Reading a minibinder's interface with 1-pyrroline-5-carboxylate dehydrogenase

The starting design is a 64-residue minibinder with four helices, which sits around a largely hydrophobic loop of its target and reaches the helices nearby. The target is 1-pyrroline-5-carboxylate dehydrogenase from Pseudomonadota, possibly just one domain of it.

Target sequence: MLQRLFSTTVYVRIYENRIVVKGLDLNPQPVTVRPVNPFTTRRLLVGELGIAEAALKEALRQVCAGRLFVPQPVMVMHPMERTEGGLSEIEERTFVELAMDTGARKAIVWVGGELSDTEVRQRAGTA

Starting binder: MSDEDLTDEDFEWGFVEFVRARGYPPELVERLRANLGGAYDFFMSLSEEDREAIFELARERAAQ

Predicted complex (target, then binder):
């Protein structure tokens, strides 16, 4: 119980104009947020960073279920679309910034297949 | 009772009670709730003695 109070892992899947968040050590039910205004632009999955930040913050609020004492998480940021050929440096930095601006203490960017809970913890270094 | 037996609710109660008992502003808890990691950072900024006081309060709650 108390070790979970000092370690929190969050898996963030980013789709076009929607974000799905799973808090592995909190309420583990995935939460989906589709913002009213789009964050995906023609060229970038996350083009409107502020809108994506607001969507992620709302998803985190729901995942935390109003819990007062939630340590800053390690976030595994997983873009699910527009990843052909890999991420550019700017895209990778954008996902890191999205995580850090919404409360992560560390951000891991993953491109590839959807991760199991075990794989998320391994990549986060929170196993 | 060991700290490993405490529920999240007991610990949070102990934390809120500590904040109240030490005379911190009454709005502090809600400000900490509004920012992810805020209560954790505040807790870690306390002395080891103050952190133990929070666990003591939590253990007292759990024993009810």
């Amino acid at each position: 119980m108390l070790q979970r109070l000092f370690s929190t892992t969050v898996y963030v899947r980013i789709y076009e104009n929607r974000i799905v968040v799973k808090g592995l050590d909190l309420n583990p039910q995935p939460v989906t947020v589709r913002p009213v205004n789009p964050f995906t632009t023609r060229r970038l999955l996350v083009g409107e960073l502020g809108i994506a930040e607001a969507a992620l913050k709302e998803a985190l609020r729901q995942v935390c279920a109003g819990r007062l004492f939630v340590p800053q998480p390690v976030m595994v940021m997983h873009p699910m679309e527009r990843t052909e050929g890999g991420l550019s440096e700017i895209e990778e930095r954008t996902f890191v910034e999205l995580a850090m601006d919404t409360g992560a203490r560390k951000a891991i960017v993953w491109v590839g297949g959807e991760l199991s809970d075990t794989e998320v913890r391994q990549r986060a270094g929170t196993a | 009772m060991s700290d490993e037996d405490l529920t999240d609710e007991d610990f949070e109660w102990g934390f809120v009670e500590f904040v109240r008992a030490r005379g911190y502003p009454p709005e502090l808890v809600e400000r900490l709730r509004a920012n992810l990691g805020g209560a954790y950072d505040f807790f870690m900024s306390l002395s080891e003695e103050d952190r133990e006081a929070i666990f003591e309060l939590a253990r007292e709650r759990a024993a009810q």

All structures and shifts in binding described here are computed predictions, and none has been checked by experiment.

Target residues are always marked as such, and all others belong to the binder. Target L68 touches E12, F15, V29, R33 and A39, while target F69 lies among F11, A39, Y40 and F43. D8 and E12 form salt bridges with target R67. E12 also hydrogen-bonds to the backbone of target L68 and F69, and the backbone of G37 pairs with that of target V70. Beside it, L36 rests against target L60, V70, P73 and G103.

Each round alters the parent sequence, meaning the best design so far, and changes are kept only if they improve on it.

Q: Round 1 makes two loop changes, L6Y and L36H. How does the design fare?

A: It ranks worse. L6 had no stable contact, whereas L36 occupied a hydrophobic patch, and the variant cannot be placed reliably on the target. Polar histidine may suit that patch poorly, but the two effects cannot be separated.

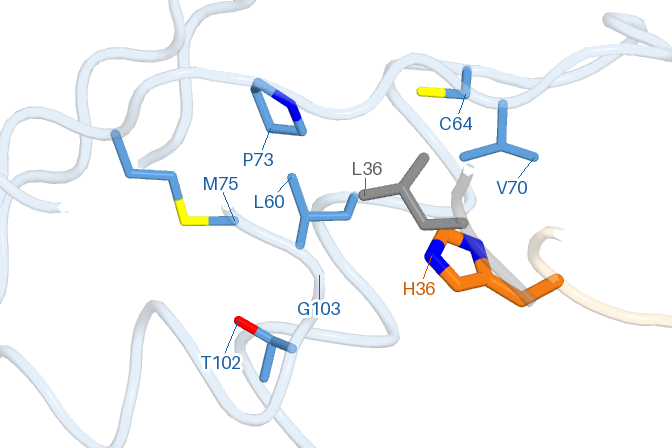
L36H near target L60, V70 and P73, with the old side chain in gray, the new one in orange and target residues in blue. These views use one predicted model apiece and draw its polar contacts as dashes; the description keeps to bonds found in a majority of the models.

Q: What happens in round 2, with L36K alone?

A: The change is predicted to impair binding. Leucine's fit against target L60, V70 and P73 gives way to an uncertain pose, probably because lysine's charge is costly to bury among nonpolar groups.

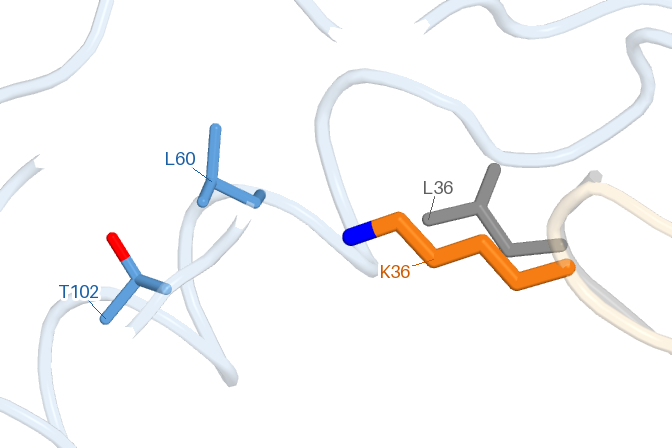
L36K with target L60 and T102, the old binder overlaid on the new pose.

Q: Round 3 tries A39F in the third helix. What follows?

A: The variant underperforms in silico. Alanine's methyl group sat directly against target L68 and F69, and with phenylalanine no dependable pose emerges. There seems to be too little room for a ring.

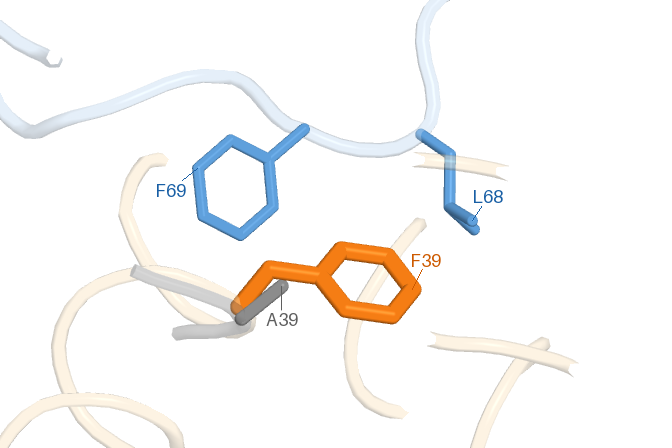
A39F beside target L68 and F69.

Q: How do D3V and L6V, near the binder's N-terminus, play out in round 4?

A: The ranking is about level, so neither is kept. D3 only grazed target M1, whereas V3 lies against target L2. Position 6 has no lasting contact with either side chain. A small hydrophobic contact at this edge appears to add little.

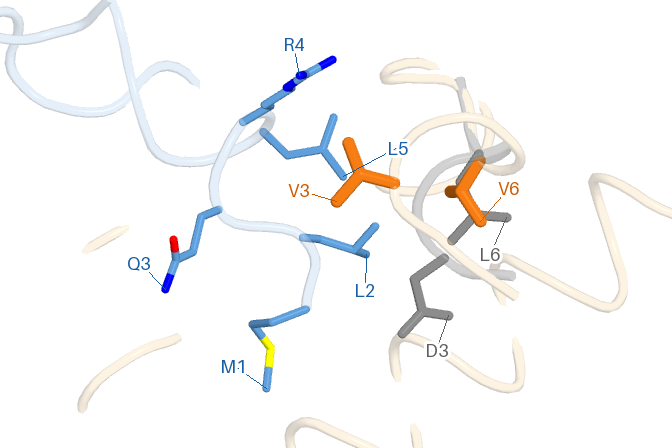
D3V and L6V near target M1 through L5, the old binder overlaid on the new pose.

Q: Round 5 combines E4Q in the opening loop with Y40F in the third helix. What is the result?

A: Predicted binding is essentially unchanged, and the parent sequence stays. Neither E4 nor Q4 holds on to the target. F40 keeps tyrosine's contacts with target F6 and P71 but not with target F69, which suggests that the ring matters more than the hydroxyl.

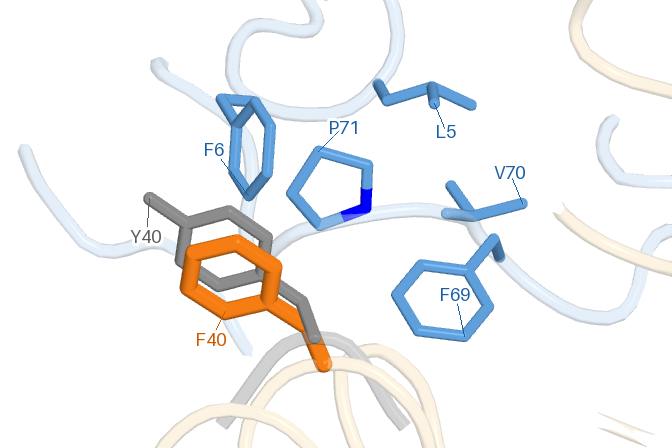
Y40F among target F6, F69 and P71.

Q: What does D8I, in the first helix, do in round 6?

A: The modelled interface improves, and D8I is carried forward. The salt bridge to target R67 is replaced by packing against target R4, L5 and R67, and E12 gains contact with target F69. Arginine has a hydrocarbon stem beneath its charged tip. Covering those stems and the nearby leucine may be worth more than the ion pair.

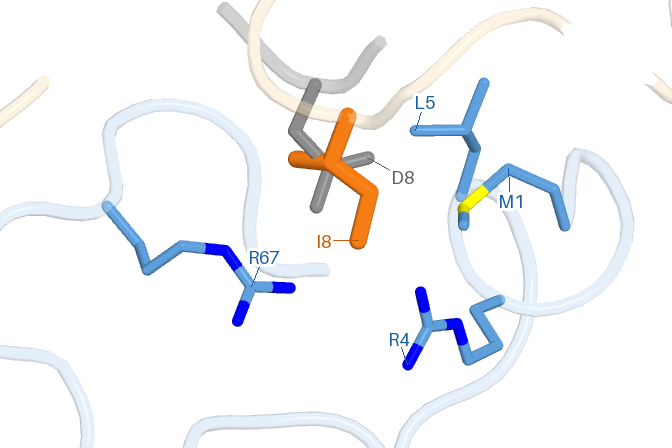
D8I with target R4, L5 and R67.

Q: Round 7 makes F15I, further along the same helix. How does it compare?

A: It outperforms the parent sequence in silico and is kept. Both side chains touch target L68 and F69, but I8 now also reaches target F69, and F55 reaches target F6. The smaller side chain may let the surrounding helices settle more closely.

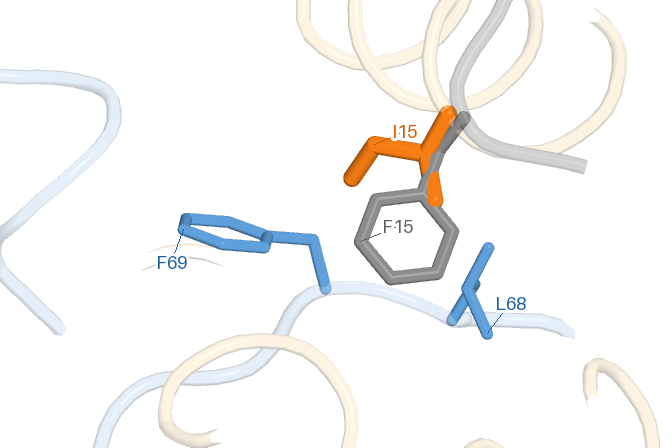
F15I against target L68 and F69.

Q: Round 8 pairs R33S in the second helix with L36I in the following loop. What comes of it?

A: The pair is predicted to improve binding, and both changes join the parent sequence. R33 leaned on target L68, which S33 only brushes. Position 36 shifts from target V70 and G103 to target L60, C64 and Q72. Isoleucine's branched shape may suit this nonpolar surface, though neither change is tested alone.

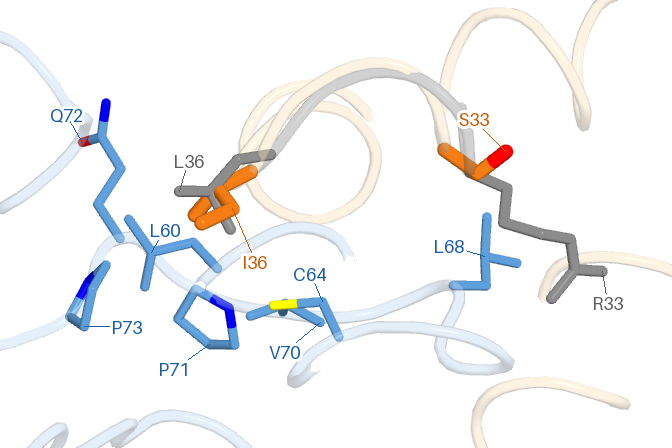
L36I and R33S with target L60, C64, L68 and Q72.

Q: What is the effect of V29D, in the second helix, in round 9?

A: The design ranks far worse. V29 made only glancing contact with target L68, yet with aspartate the binder has no well-defined placement. A charge may be unwelcome beside that leucine, or it may disturb the binder's own helix.

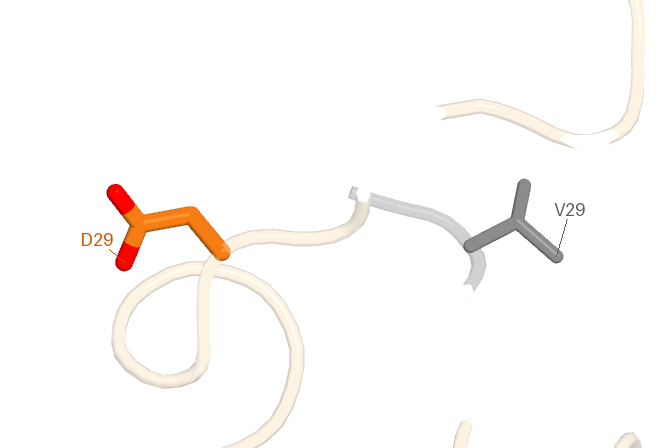
V29D, the old binder overlaid on the new pose, with no target residue near enough to draw.

Q: Round 10 brings two conservative loop changes, L6I and E27D. Where do they leave the design?

A: It ranks better, and both are retained. Neither position touches the target consistently, before or after. Elsewhere, D41 gains a hydrogen bond to target Q72, while I36 loses contact with that residue and F11 with target F6. These contacts do not clearly explain the gain.

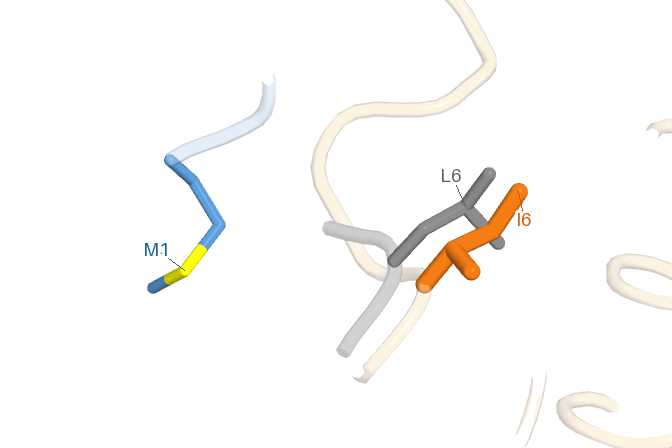
L6I near target M1.

Q: How does the binder respond to E12K, in the first helix, in round 11?

A: The modelled interface deteriorates sharply. E12 packed along the target loop, paired with target R67 and accepted hydrogen bonds from the backbone of target L68 and F69. Lysine's side chain cannot accept those bonds and would repel the arginine, which likely explains why no reliable pose remains.

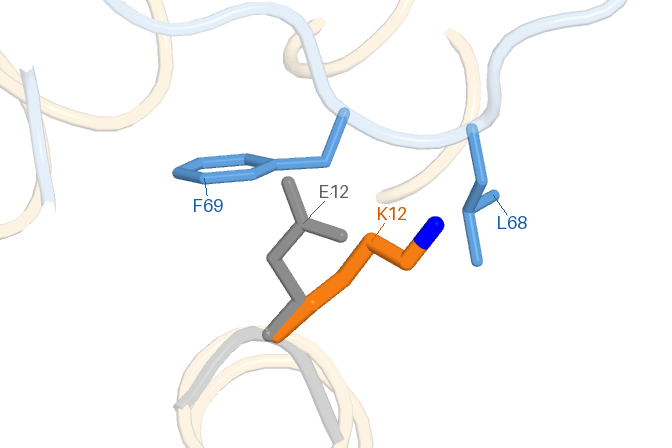
E12K with target L68 and F69, the old binder overlaid on the new pose.

Q: Round 12 tries I8D, restoring the original residue in a new setting. What happens?

A: It underperforms by a wide margin in silico. D8 forms salt bridges with target R4 and R67 and still touches target L5, but lacks isoleucine's contact with target F69. I15 and A39 also lose target L68, and I36 slides from target L60 to target V70 and P73. As in round 6, ion pairs seem a poor substitute for packing here.

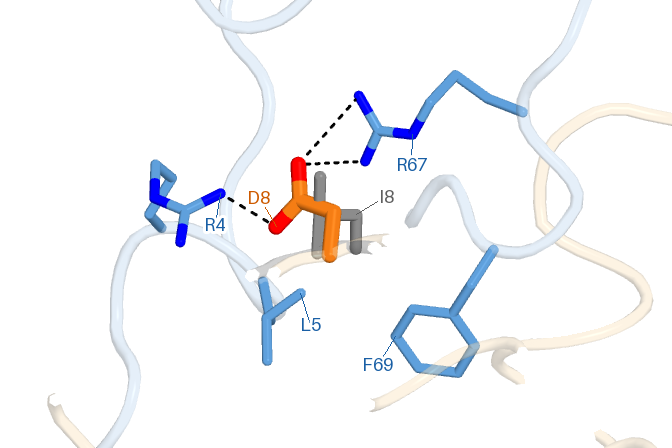
I8D among target R4, L5, R67 and F69.

Q: What do V29F and I36P do together in round 13?

A: They are predicted to impair binding severely. V29 rested on target L68, but F29 finds no steady partner. P36 gives up target L60 and C64 and merely skims target V70, while the first helix loses some contact with target L68 and F69. Proline may distort the binder's loop, or phenylalanine may be too bulky, and either could be responsible.

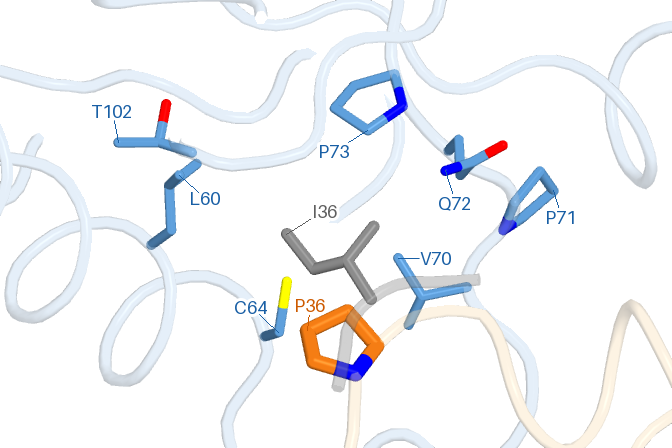
I36P near target L60, C64 and V70.

Q: Round 14 combines the loop changes I6L and G37Q. How does this variant rank?

A: Far worse than the parent sequence. I6 had no stable contact, G37 bonded to the backbone of target V70, and the new pose is uncertain. Earlier designs tolerated L6, so suspicion falls on G37Q. Glycine may allow a close approach or backbone shape that glutamine cannot match.

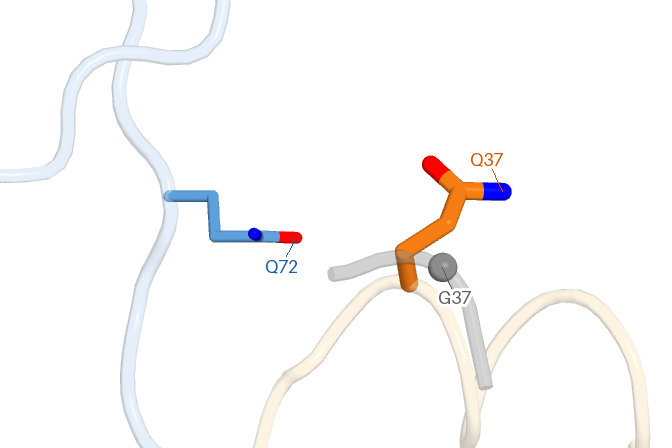
G37Q with target Q72, the old binder overlaid on the new pose.

Q: In round 15, I6Y accompanies V16M in the first helix. What is the outcome?

A: The modelled interface deteriorates greatly. Position 6 still has no steady partner, and M16, like V16, scarcely reaches target L68. I36 trades target L60 for target V70 and P73, and S33 meets target L68, echoing round 12. Contacts at the changed positions do not account for the loss.

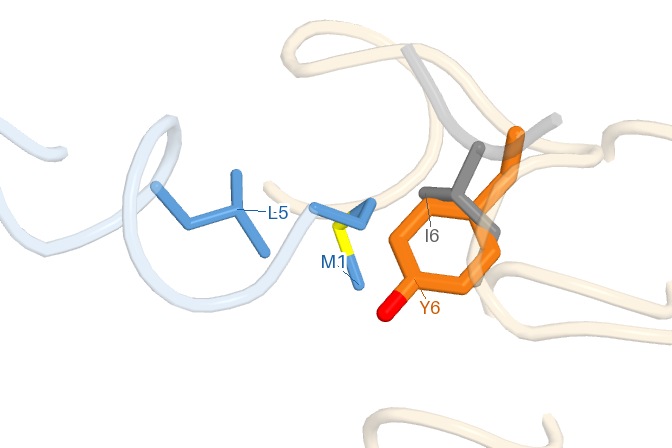
I6Y near target M1 and L5.

Q: Round 16 tests I8R. What does arginine do here?

A: It ranks about the same, so I8 stays. R8 still packs against target L5 and R67, and trades packing on target F69 for hydrogen bonds to the backbone of target R4, D25 and F69. Its long stem may stand in for isoleucine as short aspartate cannot, with the new bonds perhaps offset by repulsion from target R67.

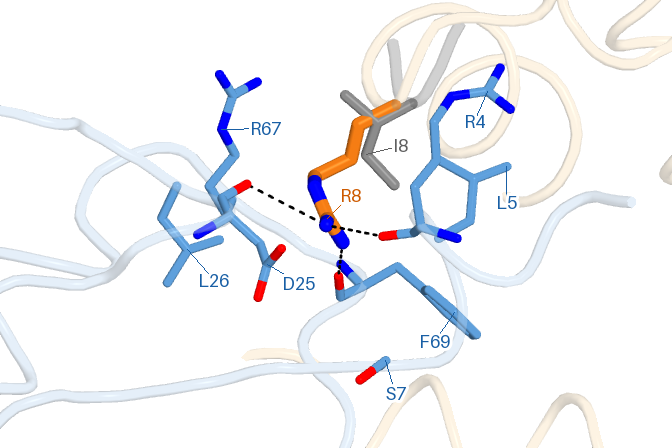
I8R with target R4, L5, D25, R67 and F69.

Q: What results from combining V29D and Y40F in round 17?

A: The variant heavily underperforms in silico. D29 loses valine's contact with target L68, whereas F40, like Y40, touches target F6, F69 and P71. V29D is the likely cause, since it ranked far worse alone and Y40F was part of a neutral pair.

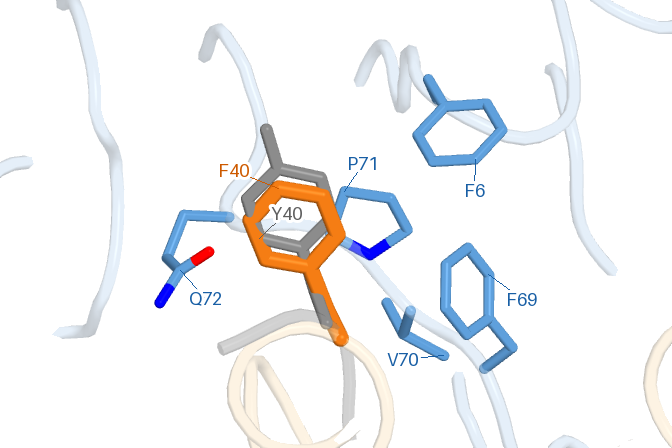
Y40F beside target F6, F69 and P71.

The best design overall comes from round 10. It carries L6I, D8I, F15I, E27D, R33S and L36I, ranks far better than the start, and has a confidently predicted interface.

Final binder: MSDEDITIEDFEWGIVEFVRARGYPPDLVERLSANIGGAYDFFMSLSEEDREAIFELARERAAQ

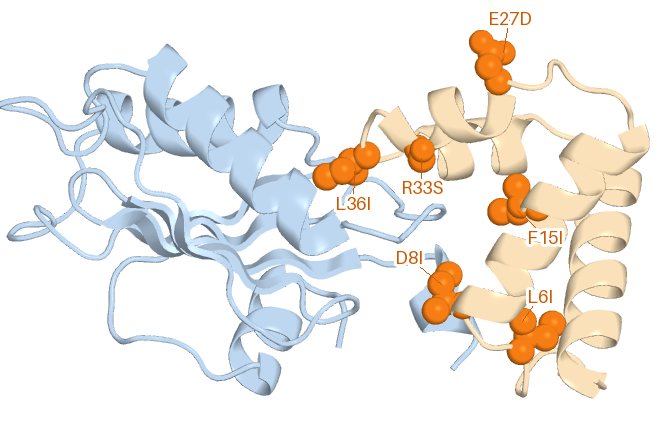
The whole final complex, with the target in pale blue, the binder in pale orange and side chains that differ from the start as orange spheres.

The predictions favor a binder that encloses target L68 and F69 in nonpolar side chains of suitable size: isoleucine at 15, valine at 29, a small alanine at 39, and aromatic rings at 11, 40 and 43. Within that packing, they favor glutamate at 12 to engage target R67 and the loop backbone, and probably glycine at 37 to pair with target V70. Position 8 does best with enough hydrocarbon to cover target L5 and R67, from isoleucine or arginine. Position 36 appears to want a branched hydrophobic residue that reaches target L60.

The predictions argue against aspartate at 8 or 29, lysine at 12 or 36, and a bulky ring at 39. Tyrosine at 6, methionine at 16, phenylalanine at 29, histidine or proline at 36, and glutamine at 37 also deserve caution, although each was seen only alongside another change.